Editing a nanobody against an EthD family reductase

The target was an EthD family reductase from an Alphaproteobacteria bacterium.

Target sequence: MTHAFVVQLHIPAEHEAEFNRVYDTEHFPMLSKVPGVRSAARYRLEHSTVPGMQRYLTIYELDSPDVMKSAAWEKAGAYGDWATNIRPLLTSRHHSVFERIA

Starting nanobody, numbered sequentially along the chain: AVQLQASGGGFVQPGGSLRLSCAASGFTSSIIVMGWFRQAPGKEREFVSAIVVNSGSTYYADSVKGRFTISRDNSKNTVYLQMNSLRAEDTATYYCAAIDVSGDAKNLWSYWGQGTQVTVSS

The predicted pose of the binder on its target:
Amino acid sequence: MTHAFVVQLHIPAEHEAEFNRVYDTEHFPMLSKVPGVRSAARYRLEHSTVPGMQRYLTIYELDSPDVMKSAAWEKAGAYGDWATNIRPLLTSRHHSVFERIA
Amino acid sequence: AVQLQASGGGFVQPGGSLRLSCAASGFTSSIIVMGWFRQAPGKEREFVSAIVVNSGSTYYADSVKGRFTISRDNSKNTVYLQMNSLRAEDTATYYCAAIDVSGDAKNLWSYWGQGTQVTVSS
Repeated sequence: MTHAFVVQLHIPAEHEAEFNRVYDTEHFPMLSKVPGVRSAARYRLEHSTVPGMQRYLTIYELDSPDVMKSAAWEKAGAYGDWATNIRPLLTSRHHSVFERIA
Repeated sequence: AVQLQASGGGFVQPGGSLRLSCAASGFTSSIIVMGWFRQAPGKEREFVSAIVVNSGSTYYADSVKGRFTISRDNSKNTVYLQMNSLRAEDTATYYCAAIDVSGDAKNLWSYWGQGTQVTVSS
């Protein structure tokens, strides 16, 4: 059964351009290629009833939660500028895993 | 497999303009980013510009911002690089490249076109 890995991120406005460049051209594609990732998509917040909701959402559909424990996942996540230059600038980061039930 | 065909290079004087094209063919449904790199003799290949297929977001190296514009024609699977205000420093072989999420997980840019030469000289 598939699972959804849900990433919600917030970053200060002065870093947003570089955050999106690195995410779109390095981090997101590298993780999307990991064996066991069935699909992936990035979203920007349009509306929320929660004040201060993170502005960026990524959803990865996985074959199992074990995908995130794989060496390939770890290596992909460390690629490029994300881990060194972007991750320290994030002000909010929530990770959730959901089991598909329908 | 995907094939990338780059064209539009040539000889131009400083201050002039050129438009490069890169047509993608084959199994293109998994391409999520297309872009341009360049390599001058004796230098490393460097990033020039990229466009995200789904959102249309564009990115540029600092050295070309305000002079170069990347765009994409979805109906033809073709990206363009409009190069204005060209300078001698822009002289290089320009390569089209694509990120394909169904490709090799170890390489970010999955496919590369043959280069097209741009020469800017008086």

All structures and binding outcomes came from computed models of the complex, not from measurements.

The first variant, T58A/A105L, increased predicted affinity over the starting nanobody. Binder position 58, in CDR2, made no consistent target contact as threonine or alanine. In CDR3, Ala105 had rested against target Lys33 alone, whereas leucine also reached Met30 and Ala72. The added nonpolar contact was the likelier cause, although neither edit was tried alone. This variant became the template, the best design so far and the basis for the next edits and comparisons.

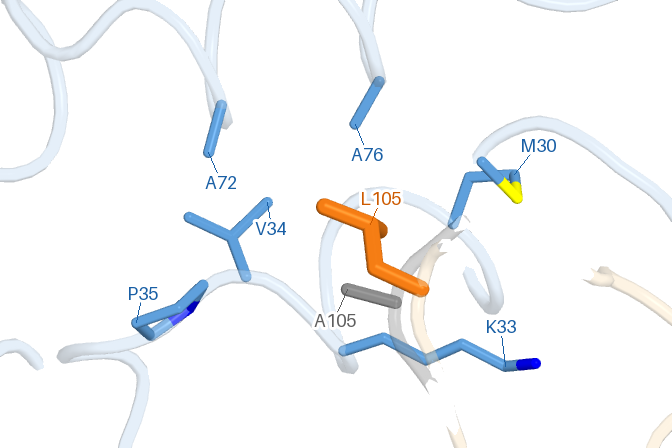
A105L, with the old side chain in gray, the new one in orange and target residues, including Met30, Lys33 and Ala72, in blue. The close-ups each come from a single predicted structure, whose polar contacts are dashed; the discussion ignores those that don't recur across predictions.

D100Q weakened predicted binding and was dropped. Asp100 in CDR3 had only grazed target Lys33, while glutamine formed a hydrogen bond with it involving the backbone. Binder Leu105 also traded target Met30 for Val34. That shift, or the removal of a negative charge near the lysine, may have outweighed the new bond.

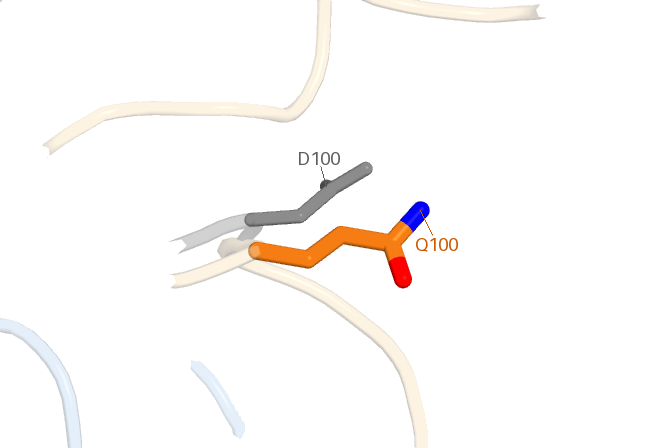
D100Q, with no target residue near enough to be drawn.

With D104G, predicted affinity increased, and the edit joined the template. This CDR3 position kept its backbone hydrogen bond to target Lys33, and neighboring Leu105 added target Val34 to its contacts. Glycine allows backbone angles that other residues disfavor, so it may have let the loop settle closer to the target.

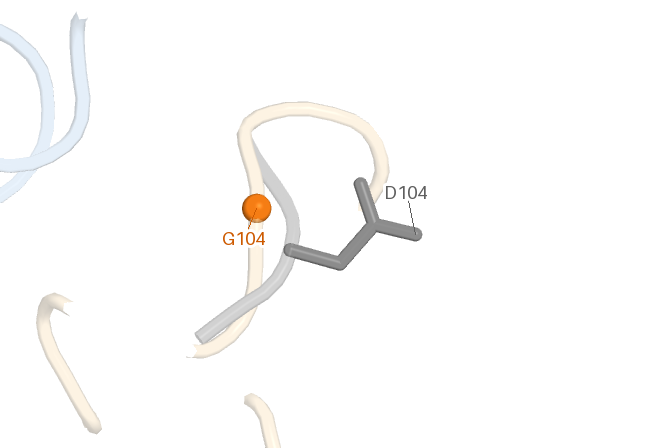
D104G, with no target residue within drawing range.

A50L made predicted binding far weaker, so alanine stayed. Ala50 in CDR2 had just brushed target Thr25, and with leucine the nanobody could not be placed reliably on the target. Crowding was plausible, but there were no trustworthy contacts to show it.

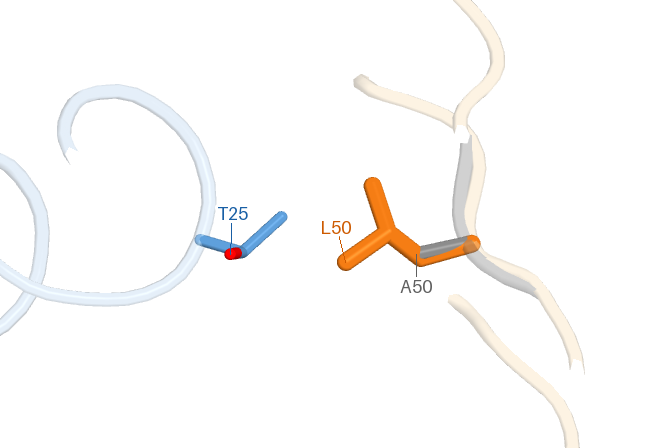
A50L laid onto the earlier design's pose, beside target Thr25.

Predicted affinity decreased sharply with D100E/L108V, and neither edit was kept. Leu108 in CDR3 had lain against target Glu26, Pro29, Met30 and Tyr79. The shorter valine lost Glu26 and Pro29 but retained the backbone hydrogen bond to target Lys33. Binder Glu100 gained a backbone hydrogen bond with that lysine, while binder Val101 left target Ser32. Reduced coverage of the target helix probably hurt, though the two edits could not be separated.

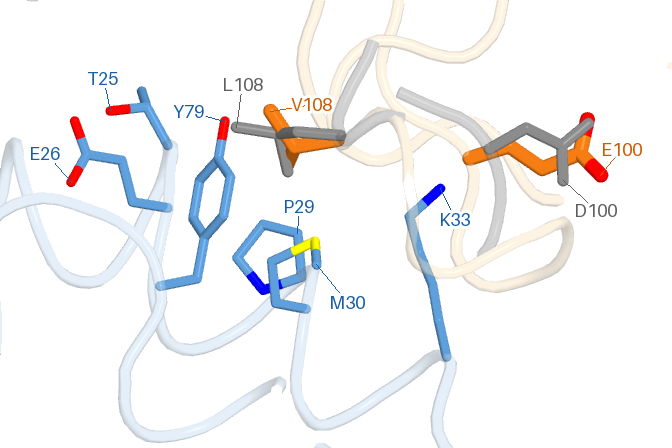
D100E/L108V, with target residues including Glu26, Pro29, Met30, Lys33 and Tyr79.

G104D/L105P gave much weaker predicted binding and was discarded. Binder Pro105 touched target Lys33 and Pro35 but gave up leucine's contacts with Met30, Val34 and Ala72, and binder position 104 lost its backbone hydrogen bond. Aspartate had supported that bond earlier, which suggested that the rigid proline had distorted the loop.

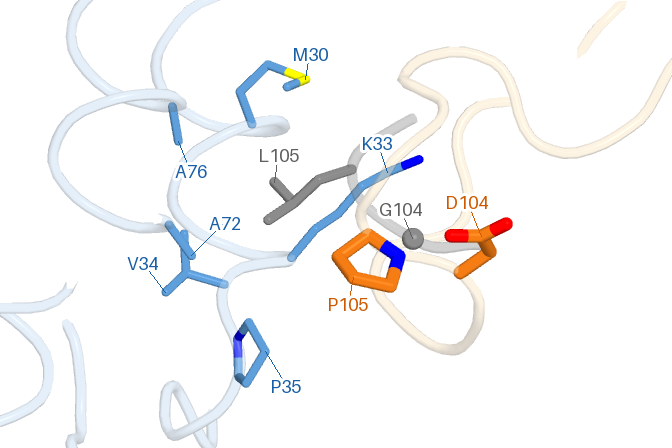
G104D/L105P, with target residues including Met30, Lys33, Val34, Pro35 and Ala72.

S110D left predicted affinity about the same, so the template kept serine. At this CDR3 position, a hydrogen bond to target Lys33 became a salt bridge, but binder Leu108 lost contact with target Pro29. The gain and loss may have canceled. Salt bridges can also yield little because both charges must shed water to pair.

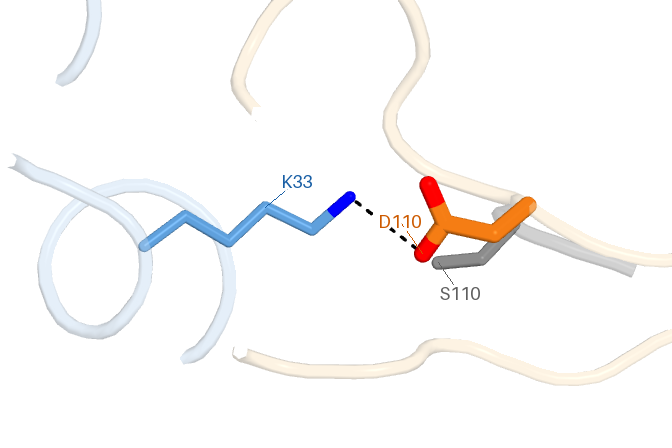
S110D beside target Lys33.

For I99T/N107L, predicted binding was far weaker, and the template stood. Ile99 in CDR3 had sat against target Pro29, whereas threonine hydrogen-bonded to Lys33 instead. Binder position 107 kept its backbone hydrogen bond to that lysine, and binder Val101 lost target Ser32. Exchanging nonpolar packing for a polar bond may have been costly, but so may the loss of asparagine.

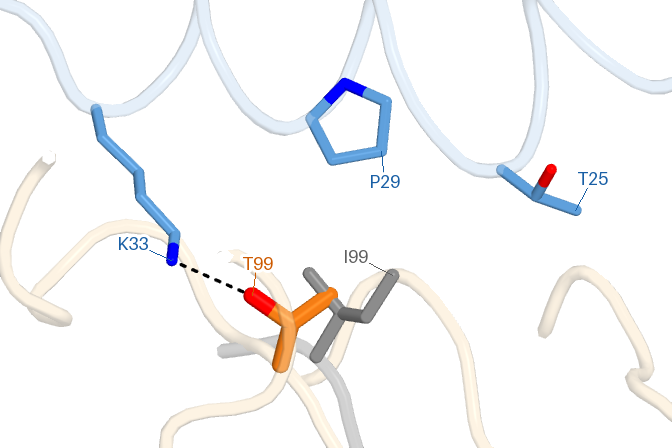
I99T, with target Thr25, Pro29 and Lys33.

V52Y greatly decreased predicted affinity and was not retained. Val52 in CDR2 had rested against target Asp24, and the tyrosine variant produced no dependable binding arrangement. The aromatic ring was perhaps too large for the space that valine had filled.

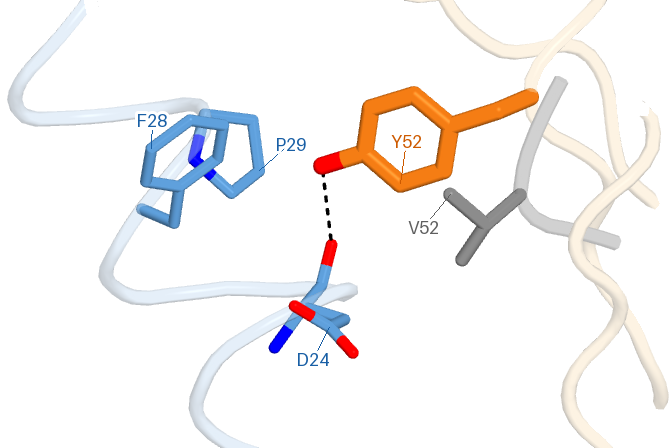
V52Y, with target Asp24, Phe28 and Pro29.

Predicted binding was weaker with L105Y/N107Y, which was set aside. Binder Tyr105 kept target Lys33 and Ala72 and reached Pro35, but lost Met30 and Val34. Binder Tyr107 preserved the backbone hydrogen bond, while Val101 lost target Ser32. A flat ring at 105 may have fitted this nonpolar patch less well than leucine, although either edit could have contributed.

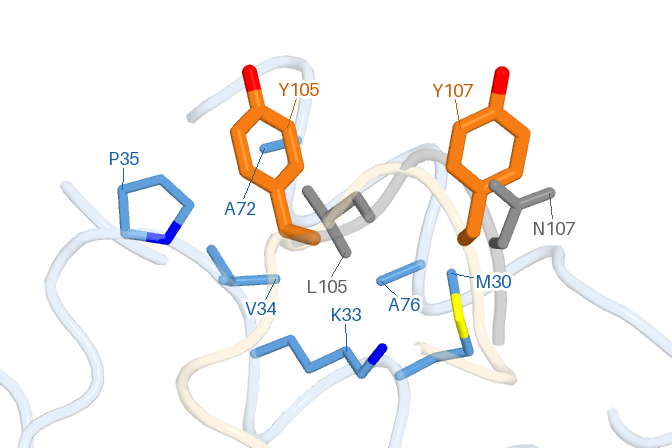
L105Y/N107Y, with target residues including Met30, Lys33, Val34, Pro35 and Ala72.

G104D/N107R decreased predicted affinity and left the template unchanged. Both binder positions kept their backbone hydrogen bonds to target Lys33, so the contacts did not explain the result. Undoing the favorable glycine edit probably played a part, and arginine may have added unwelcome positive charge near the lysine.

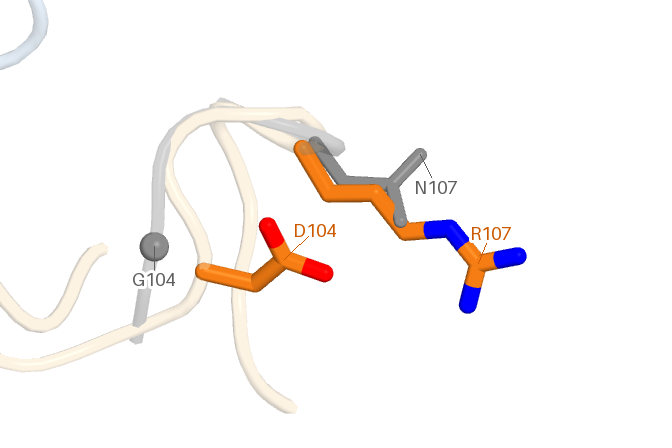
G104D/N107R, with no target residue close enough to appear.

A large decrease in predicted affinity followed G104W/N107W, and both edits were dropped. Binder Trp104 spread over target Lys33, Val34, Pro35 and Ala72, while binder Leu105 lost Met30, Lys33 and Val34. Binder Trp107 kept the backbone hydrogen bond to Lys33, and Val101 gained contact with that lysine. Trp104 appeared to have displaced its neighbor, a reminder that new contacts can come at the expense of existing ones.

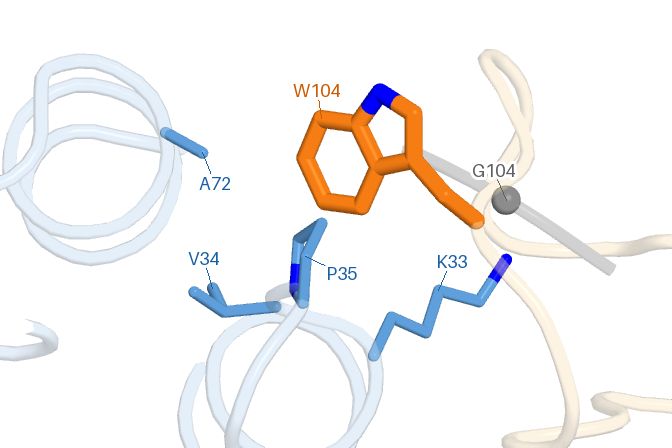
G104W, with target Lys33, Val34, Pro35 and Ala72.

V52L/G104D made predicted binding much weaker and was not carried forward. Binder Leu52 still touched target Asp24, and Asp104 kept the backbone hydrogen bond. However, Ile32 in CDR1 lost target Phe28, and Tyr59 in CDR2 lost its hydrogen bond to the backbone of target Asn20. The longer leucine may have nudged this side of the interface apart, compounding the loss of glycine.

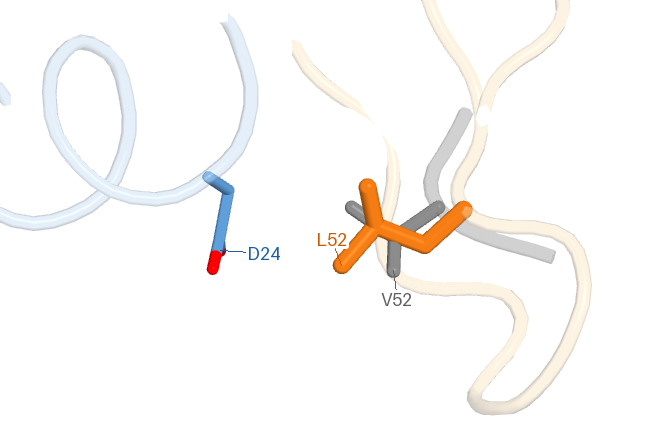
V52L beside target Asp24.

With V101I, predicted affinity decreased, so valine remained. Both side chains at this CDR3 position lay against target Ser32, and the contacts offered no explanation. There may simply have been little room for an extra carbon.

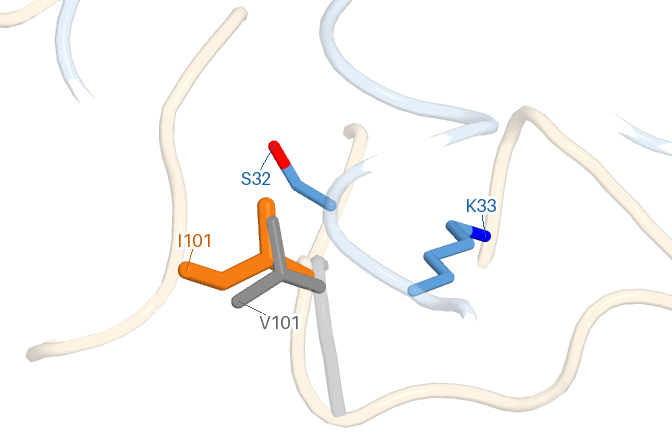
V101I, with target Ser32 and Lys33.

Predicted binding was far weaker for Y59W/G104Q, which was discarded. Binder Tyr59 had lain along target Asn20, Arg21, Asp24 and Thr25, hydrogen-bonding to Asp24 and the Asn20 backbone. The variant's placement was too uncertain to interpret. Tryptophan is bulkier and lacks tyrosine's hydroxyl, so it may have disrupted this network, though replacing binder Gly104 could also have mattered.

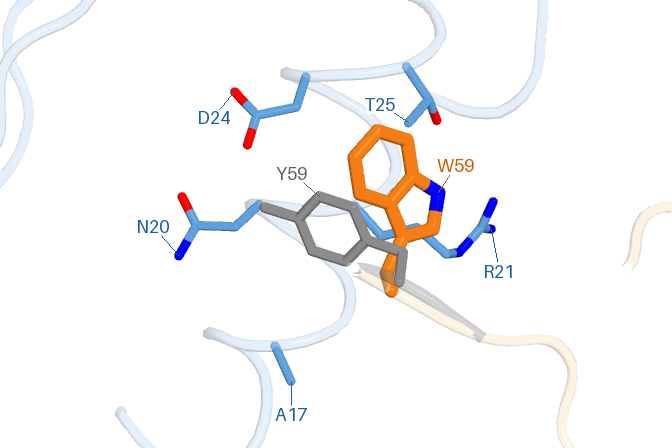
Y59W laid onto the earlier design's pose, with target Ala17, Asn20, Arg21, Asp24 and Thr25.

G103K/S110D strengthened predicted binding, and both edits entered the template. As before, binder Asp110 formed a salt bridge with target Lys33 while Leu108 lost target Pro29. Gly103 in CDR3 had skimmed Lys33, and its replacement made no lasting target contact. Because S110D alone had been neutral, binder Lys103 seemed to help, by itself or together with the aspartate. The contacts did not show how, but an effect on loop shape was possible.

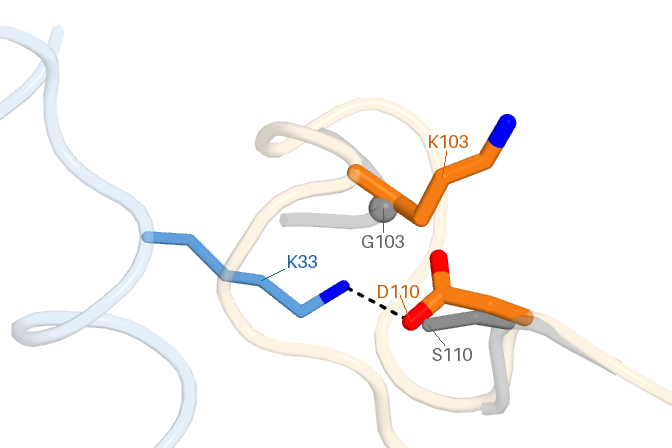
G103K/S110D, with target Lys33.

G104D/L105M left predicted affinity essentially unchanged and was not adopted. Binder Met105 retained leucine's partners and also reached target Ala76. Binder Asp104 kept the backbone hydrogen bond, and Val101 gained target Pro29. Since glycine had earlier outperformed aspartate at 104, the flexible methionine may have compensated for its loss.

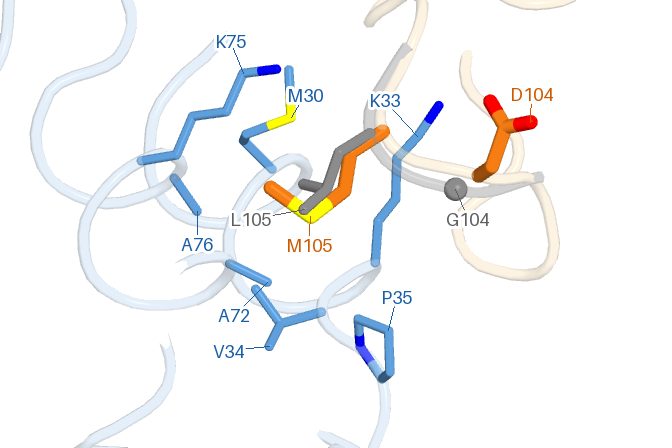
G104D/L105M, with target residues including Met30, Lys33, Val34, Ala72 and Ala76.

A50L, now made on the updated template, sharply decreased predicted affinity and was dropped. This time binder Leu50 could be seen against target Thr25, while binder Leu108 lost target Glu26. Together with the earlier result, this suggested that extra bulk at 50 interfered with seating the nanobody on the helix.

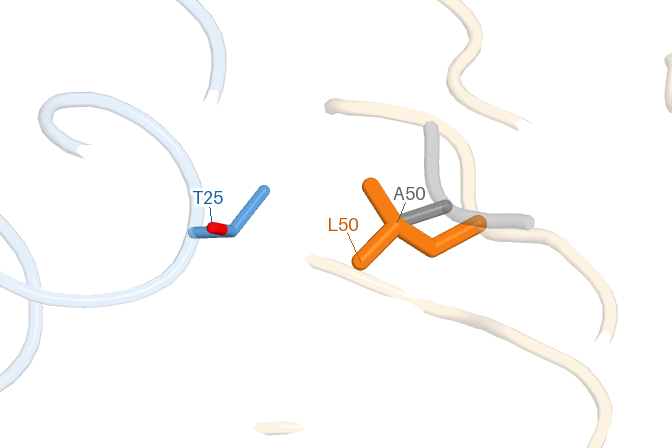
A50L beside target Thr25.

The best design overall carried T58A/G103K/D104G/A105L/S110D. Its predicted binding was far stronger than that of the starting nanobody, and its interface was modeled with confidence.

Final sequence: AVQLQASGGGFVQPGGSLRLSCAASGFTSSIIVMGWFRQAPGKEREFVSAIVVNSGSAYYADSVKGRFTISRDNSKNTVYLQMNSLRAEDTATYYCAAIDVSKGLKNLWDYWGQGTQVTVSS

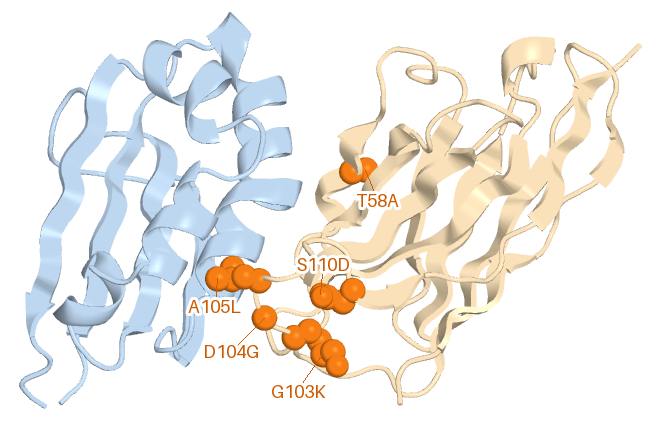
The final complex, with the target in pale blue, the binder in pale orange and side chains that differ from the start as orange spheres.

The predictions favored a binder whose CDR3 surrounded target Lys33, with backbone hydrogen bonds at binder positions 100, 104, 107 and 108 and a salt bridge from Asp110, an edit that improved the design only alongside Lys103. They favored glycine at 104, followed by leucine, or possibly methionine, at 105 to cover target Met30, Val34 and Ala72. Elsewhere, the preferred binder kept Leu108 against target Glu26, Met30 and Tyr79, Ile32 and Ile99 against target Pro29, and Tyr59 hydrogen-bonded to target Asn20 and Asp24.

The predictions disfavored enlarging binder Ala50, Val52 or Val101 and replacing Asp100 with glutamine. Proline or tyrosine at 105, tryptophan at 59 or 104, threonine at 99, valine at 108 and replacements of Asn107 also fared poorly, though only as parts of paired edits. Overall, the models favored adding moderately sized nonpolar contact where the target had room, while leaving neighboring contacts largely intact.